# Tuning a minibinder against a DUF433 protein

The target is a bacterial DUF433 domain-containing protein.

Target sequence: MNLVIDEKELKFLPVTIDPDIVSGAPVFKGTRVPVEALLTNLEAGLSLDEFLQNFPTVTRQQAIQVLEFSKATLLKLAKSA

Starting binder: MTEAERRLIALKKDAKALAAEIVREWNAGGGSLTREQRRRIFKKIIRLAKILWRIVGIPLKAMQ

Predicted starting complex, target first:
């Protein structure tokens, strides 16, 4: 597996890890909302707008940054598959 | 090898396997995927994204 994550890209993500928040899962900065919650809501068929309504501490900008990073990284992974 | 390194290796293996499943199923459709096939592939893409964020969590924690 040749997936390489550029640490400089990670620096600008609105995501933090705190072992006391969701057992150290990545959460949106300034919140207790895990990044995975966005993905689970999309999987269930909810729109980004519906997710933001349900998790109002997460900003649209934060969610978009996470989705854009996810897309770019998954495309790199798909190329090596 | 540390526990973090061991976990990273396992996550990357899972991601590779799932990516291969997605590509295989996409190609098996020959450009004509049913609604059910598209839904199944979408869910696998979301599962792959979840694995991605678990992988990202390892170096992100080191930067804290």
């Amino acid at each position: 597996m040749n997936l390489v994550i550029d640490e400089k890209e990670l620096k600008f993500l609105p995501v933090t890890i705190d072992p006391d928040i969701v057992s150290g899962a990545p959460v949106f900065k300034g919140t207790r909302v895990p990044v995975e919650a966005l993905l689970t809501n999309l999987e269930a068929g909810l729109s980004l707008d519906e997710f933001l309504q349900n998790f109002p501490t997460v900003t649209r900008q934060q969610a978009i940054q996470v989705l854009e990073f996810s897309k770019a990284t998954l495309l790199k992974l798909a190329k090596s598959a | 090898m540390t526990e973090a390194e061991r976990r990273l290796i396992a996550l990357k293996k899972d991601a590779k396997a799932l990516a291969a499943e997605i590509v295989r199923e996409w190609n098996a459709g020959g450009g004509s995927l049913t609604r059910e096939q598209r839904r199944r592939i979408f869910k696998k893409i979301i599962r792959l994204a979840k694995i991605l964020w678990r992988i990202v969590g390892i170096p992100l924690k080191a930067m804290q």

Every effect described here comes from comparing predicted interfaces, so structures and outcomes alike are computed rather than measured.

1. The first mutant combines A49W and K50V in the binder's second helix. Ala49 rests against the target's Leu39, while Lys50 lies across target Glu36, Leu39 and Thr40, with a hydrogen bond to Thr40 and a salt bridge to Glu43. The modelled interaction gets far weaker, leaving the starting design as the incumbent, the one to beat. The mutant cannot be placed reliably on the target. Crowding by tryptophan and the loss of lysine's polar bonds are both plausible causes.

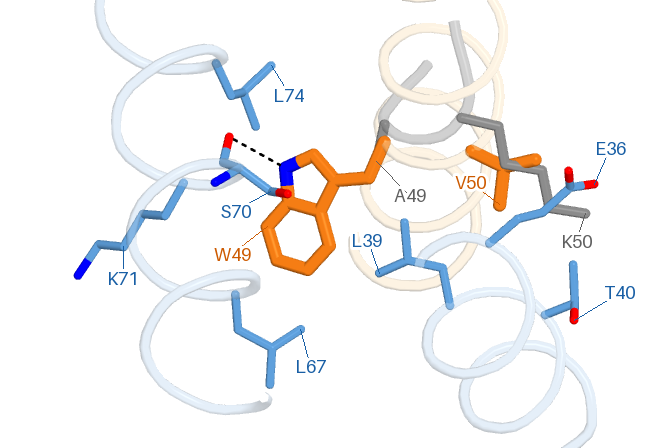
A49W and K50V, with old side chains in gray, new ones in orange, and target residues, including Glu36, Leu39 and Thr40, in blue. In every panel, a dashed line is a polar contact in that particular model; a bond that most other predictions lack is treated as absent in the text.

2. Next come I46N and W53Y. Ile46 touches the target's Leu39 and Glu43, and Trp53 nestles among target Leu13, Val15, Val35, Val66 and Phe69 while hydrogen bonding to Ser70. This mutant badly underperforms in silico. No dependable complex emerges, but asparagine probably suits the leucine surface poorly, and tyrosine may be unable to reproduce both the shape and the hydrogen bond of tryptophan.

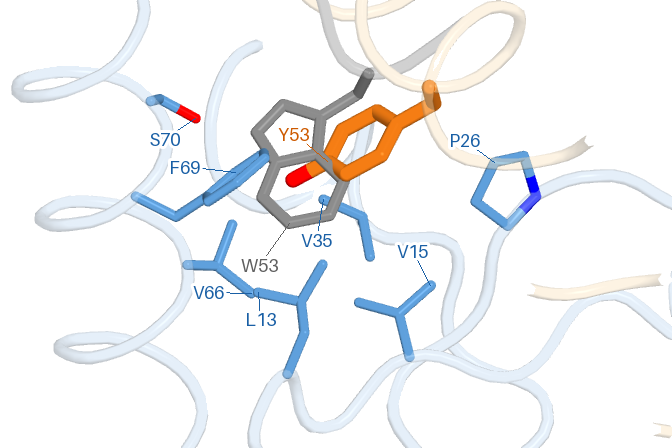
W53Y among target residues including Leu13, Val35, Phe69 and Ser70.

3. A15P and F42L put one change in each binder helix. Ala15 only grazes the target's Leu77, whereas Phe42 leans on the target's Leu42. Together they are predicted to diminish binding. Pro15 still grazes Leu77, but the binder's new leucine finds no lasting partner. The lost aromatic contact, or proline's tendency to disrupt a helix, may outweigh the contacts gained elsewhere.

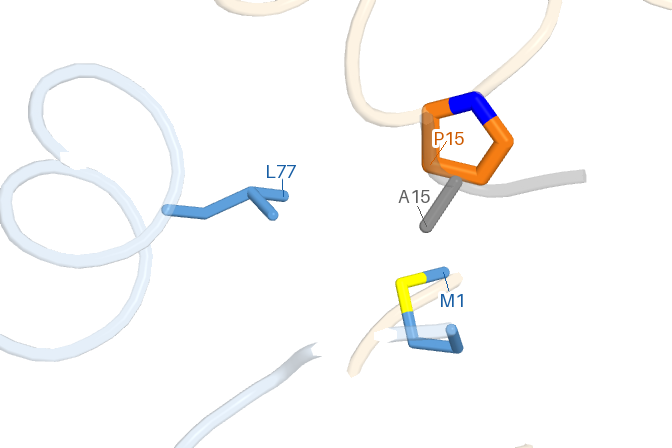
A15P beside the target's Met1 and Leu77.

4. With A49M and K50Y, the changes again fall on the alanine beside target Leu39 and the lysine bonded to target Thr40 and Glu43. Predicted binding drops sharply. The binder's placement is too uncertain to read contacts from. As in the first mutant, a larger residue at position 49 arrives together with a loss of charge at 50, so either could be responsible.

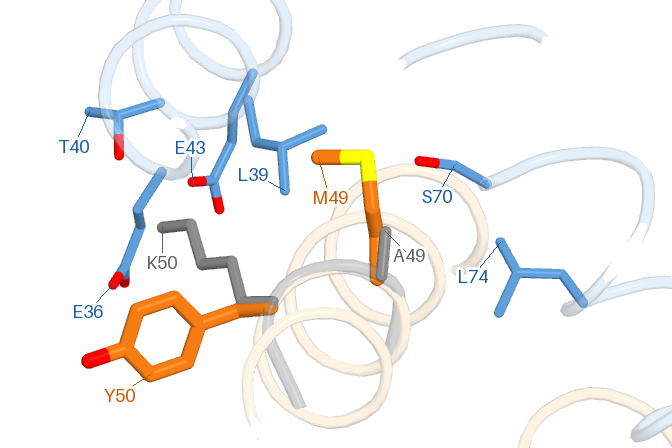
A49M and K50Y laid onto the earlier design's pose, near target Glu36, Leu39, Thr40 and Glu43.

5. L52S replaces a leucine lying against the target's Ser70, Thr73 and Leu74, and R54H replaces an arginine that forms a salt bridge with target Glu36. The modelled interaction weakens. His54 keeps hold of Glu36 through a hydrogen bond, but Ser52 only skims the target, and the binder's Val56, Pro59 and Leu60 each lose a nonpolar partner. Serine is probably too small and polar to stand in for leucine here.

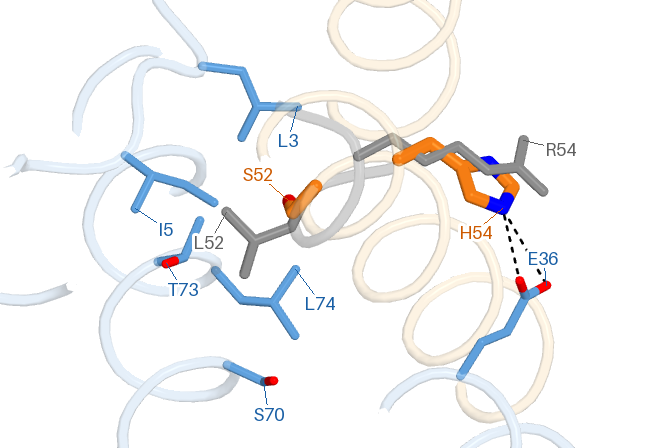
L52S and R54H with target residues including Glu36, Ser70, Thr73 and Leu74.

6. A15V and P59I alter the alanine that grazes target Leu77 and a proline that touches target Leu10. The mutant outperforms the starting design in silico by a wide margin and becomes the incumbent. Val15 now sits snugly against Leu77, and Ile59 reaches the target's Ile5 and Glu7 as well as Leu10. Added hydrophobic contact is a likely reason, and removing proline may also steady the second helix, though neither change can be credited alone.

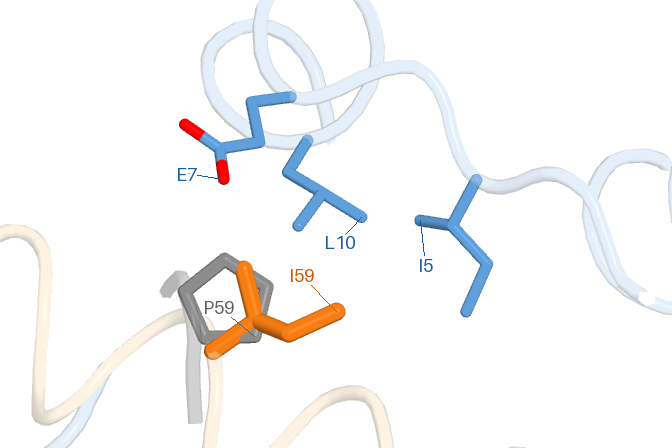
P59I next to the target's Ile5, Glu7 and Leu10.

7. On this new background come R39L and I46V. Arg39 has no regular contact with the target, while Ile46 meets target Leu39 and Glu43. The pair is predicted to diminish binding. Val46 keeps the same partners and the binder's Leu39 stays out of the interface, so the contacts explain little. Valine may fill the space less well, or the arginine may matter to the binder's own helix.

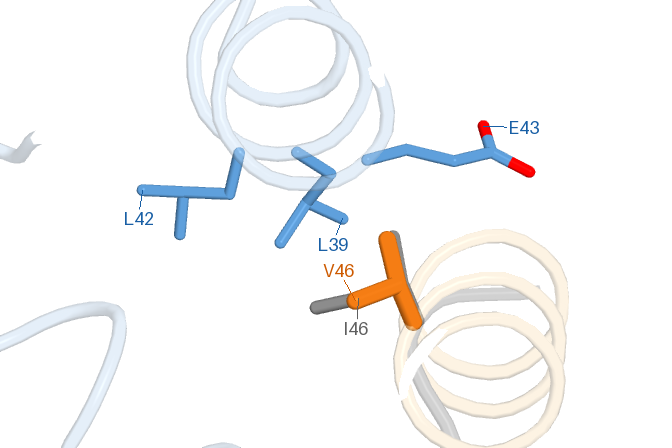
I46V facing the target's Leu39, Leu42 and Glu43.

8. K50M swaps out the lysine bonded to target Thr40 and Glu43, and L60E a leucine that touches target Leu10 and Ile17. The result underperforms the incumbent in silico. Met50 covers much the same surface as lysine but makes neither polar bond, although the binder's Arg47 picks up a salt bridge to Glu43. Glu60 keeps the leucine's neighbors while bringing a negative charge close to target Glu7. Both the lost bonds and that repulsion could contribute.

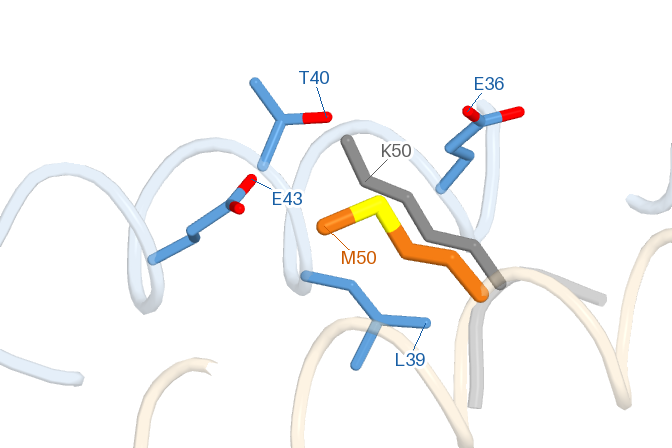
K50M with the target's Glu36, Leu39, Thr40 and Glu43.

9. K50Y now appears with L52H. Lys50 holds target Thr40 and Glu43, and in the incumbent Leu52 contacts target Leu3, Ile5, Ser70, Thr73 and Leu74. The modelled interaction becomes much weaker, and the prediction settles on no trustworthy arrangement. Tyrosine cannot replace the salt bridge, and histidine's polar ring is likely a poor match for the largely nonpolar surroundings of position 52.

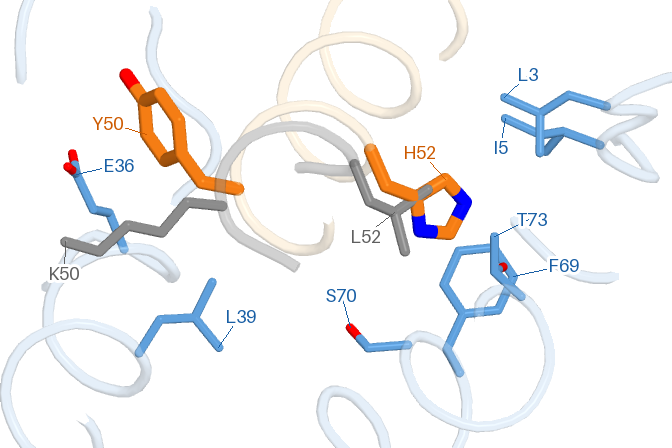
K50Y and L52H amid target residues including Ile5, Glu36, Leu39 and Thr73.

10. V56E and I59V act late in the second helix, where Val56 touches target Leu10 and Phe69, and Ile59 touches target Ile5, Glu7 and Leu10. They are predicted to diminish binding severely. There is no reliable structure to inspect, but pushing a charged glutamate into a hydrophobic patch seems a likelier cause than trimming isoleucine by one carbon.

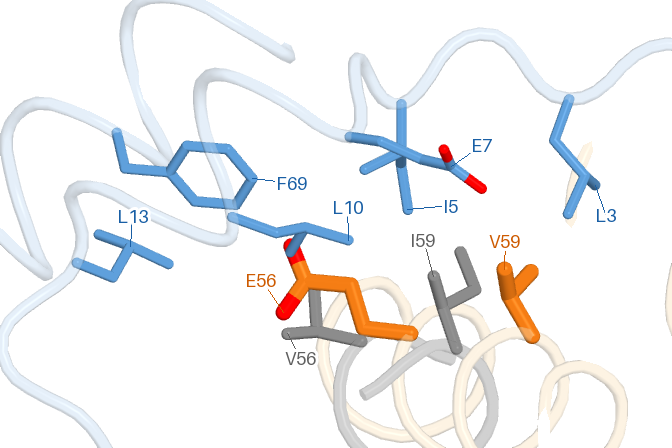
V56E and I59V near target residues including Ile5, Glu7, Leu10 and Phe69.

11. A19W enlarges a first-helix alanine resting on target Leu77. Its companion, Q64Y, replaces the binder's last residue, which touches target Ile17 and hydrogen bonds to its backbone. In silico, the mutant underperforms. Trp19 reaches target Ala78 as well as Leu77, but Tyr64 makes no persistent contact. Whatever the tryptophan adds may not make up for releasing the binder's tail.

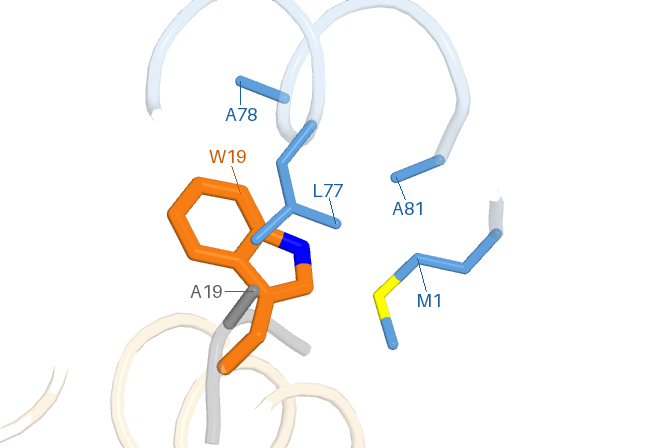
A19W alongside the target's Met1, Leu77, Ala78 and Ala81.

12. V23E changes a first-helix valine with no consistent target partner, and K50A shortens the lysine that reaches target Thr40 and Glu43. A weaker modelled interaction follows. Glu23 stays unengaged, and Ala50 touches only target Glu36 and Leu39. The binder's Arg47 again pairs with Glu43, as it does alongside methionine, which suggests that this substitute bridge does not fully replace what lysine provides.

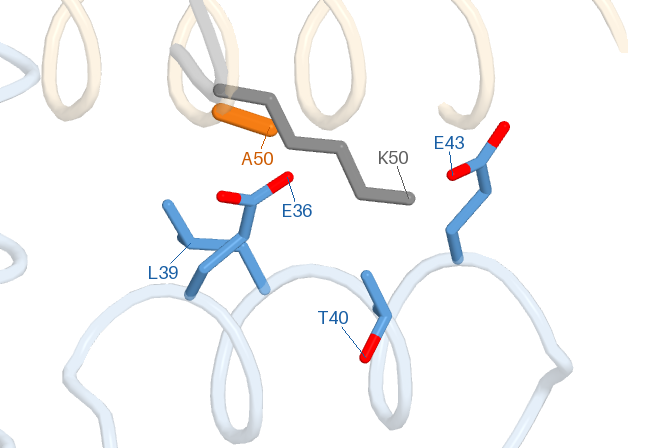
K50A opposite the target's Glu36, Leu39, Thr40 and Glu43.

13. F42W and L52S replace the phenylalanine on target Leu42 and the leucine between target Leu3 and Ile5 and the helix bearing Thr73 and Leu74. Predicted binding falls steeply. Both new side chains make only glancing contact, so tryptophan's extra size buys no extra packing. Serine at position 52 once more accompanies a loss, consistent with a need for hydrophobic bulk there.

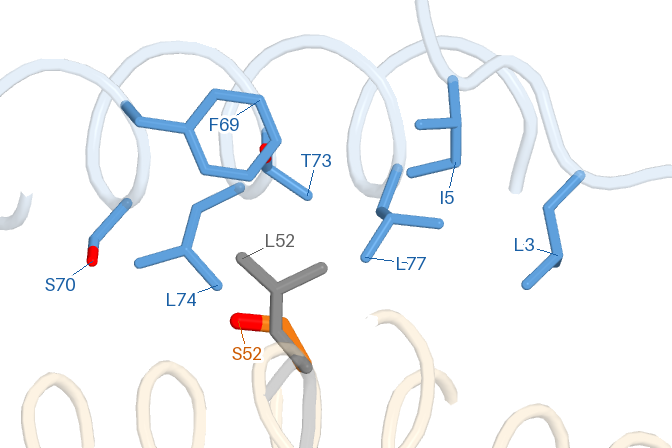
L52S surrounded by target residues including Leu3, Ile5, Thr73 and Leu74.

14. I55T and I58L change two second-helix isoleucines. Ile55 touches the target's Leu3, while Ile58 has no stable partner on the target. The pair is predicted to boost binding greatly, and this mutant takes over as the incumbent. Neither new residue holds a contact with the target, so the effect appears indirect. The binder's first helix engages differently, with Leu8 meeting target Ile5, and Leu11 and Lys12 meeting target Leu77, while Ala19, Leu48 and Leu52 give up some contact. The changes may let the helices settle into a better fit, but their separate roles are unknown.

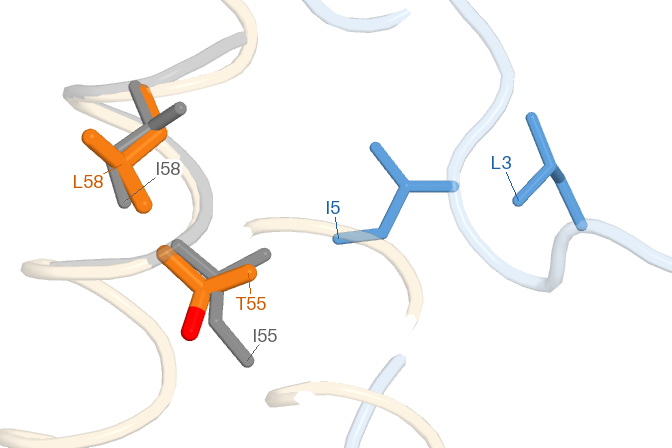
I55T and I58L with the target's Leu3 and Ile5.

15. V15A and W53M are made on that incumbent. Val15 now contacts target Leu74, Leu77 and Ala78, and Trp53 fills a pocket of target Leu13, Val15, Pro26, Val35, Leu39, Val66 and Phe69, still bonded to Ser70. The mutant underperforms dramatically in silico. Ala15 merely brushes Leu77, and Met53 retains only Val35, Val66 and Phe69, without the hydrogen bond. Both changes shrink a hydrophobic contact, and the partly emptied pocket is probably costly.

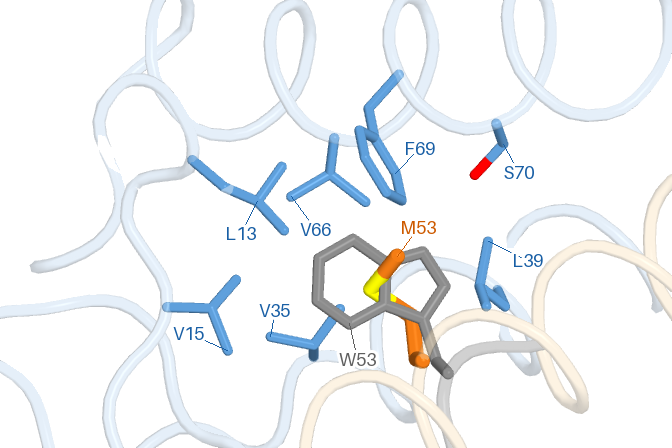
W53M among target residues including Val35, Val66, Phe69 and Ser70.

16. R54S removes the arginine paired with target Glu36, and K61R replaces a lysine lying against target Ile17. Predicted binding is essentially unchanged, so the incumbent stays. Ser54 loses touch with the target, while Arg61 keeps Ile17 and adds a hydrogen bond to the backbone of target Gly24. Either the gain offsets the loss, or neither interaction counts for much.

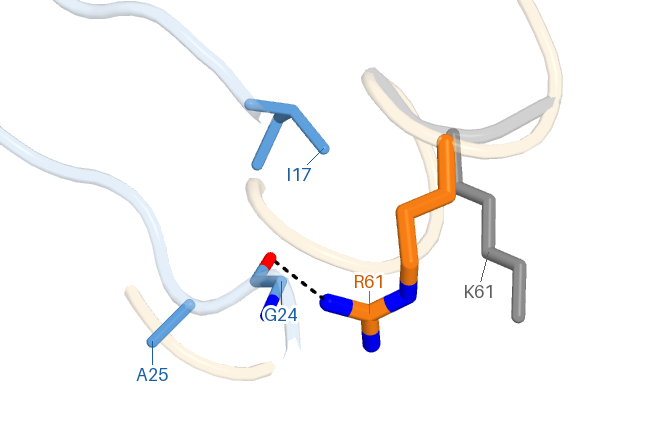
K61R beside the target's Ile17, Gly24 and Ala25.

17. K12G and R54N replace a lysine that touches target Leu77 and bonds to the backbone of Ala81, and the arginine that bridges to target Glu36. The modelled interaction holds about level, and neither change is kept. Gly12 and Asn54 make only faint contact, but the binder's Lys16 shifts its backbone hydrogen bond from target Ala78 to Ala81, which may compensate. A second level result without Arg54 suggests that its salt bridge is dispensable.

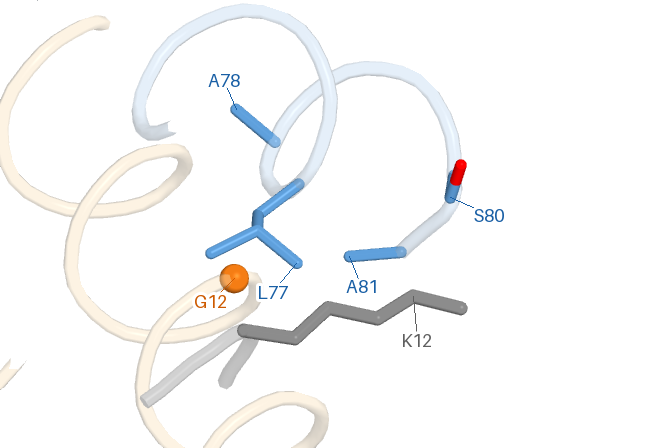
K12G near the target's Leu77, Ala78, Ser80 and Ala81.

The best design overall is mutant 14, which carries A15V, I55T, I58L and P59I. It far outperforms the starting binder in silico, and its interface is predicted with confidence.

Final binder: MTEAERRLIALKKDVKALAAEIVREWNAGGGSLTREQRRRIFKKIIRLAKILWRTVGLILKAMQ

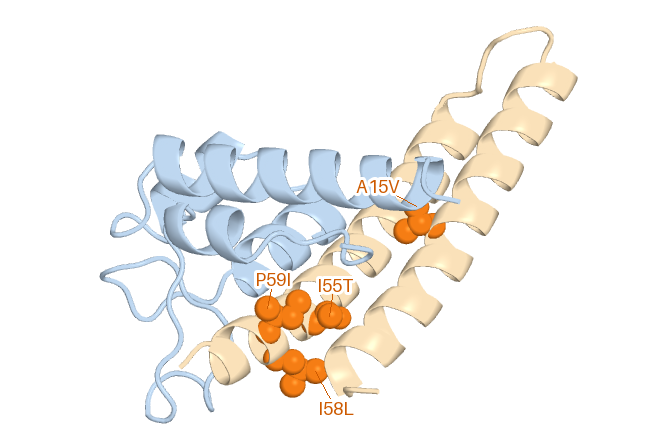
The final complex, with the target in pale blue, the binder in pale orange and the side chains that differ from the start as orange spheres.

For this target, the predictions favor a broad hydrophobic face along the binder's second helix. Trp53 is at its center, filling the target pocket around Val35, Val66 and Phe69 and hydrogen bonding to Ser70. The binder's Phe42, Ile46, Leu52, Val56, Ile59 and Leu60 extend that face, with a small alanine at 49. The polar residue most worth keeping appears to be Lys50, which bonds to target Thr40 and Glu43. Every mutant lacking it underperforms, although each also carries a second change.

On the first helix, the predictions favor modest nonpolar side chains, with Leu11 and Val15 against the target's Leu74 and Leu77, and Leu8 against its Ile5. The binder's Thr55 and Leu58 are favored as a pair despite making no lasting target contact, while positions 12, 54 and 61 look more forgiving.

Because the changes come in pairs, the things to avoid are inferences too: polar replacements at binder positions 46 and 52, negative charge at 56 and 60, bulk at 49, proline at 15, and trading away Phe42, Lys50 or Trp53.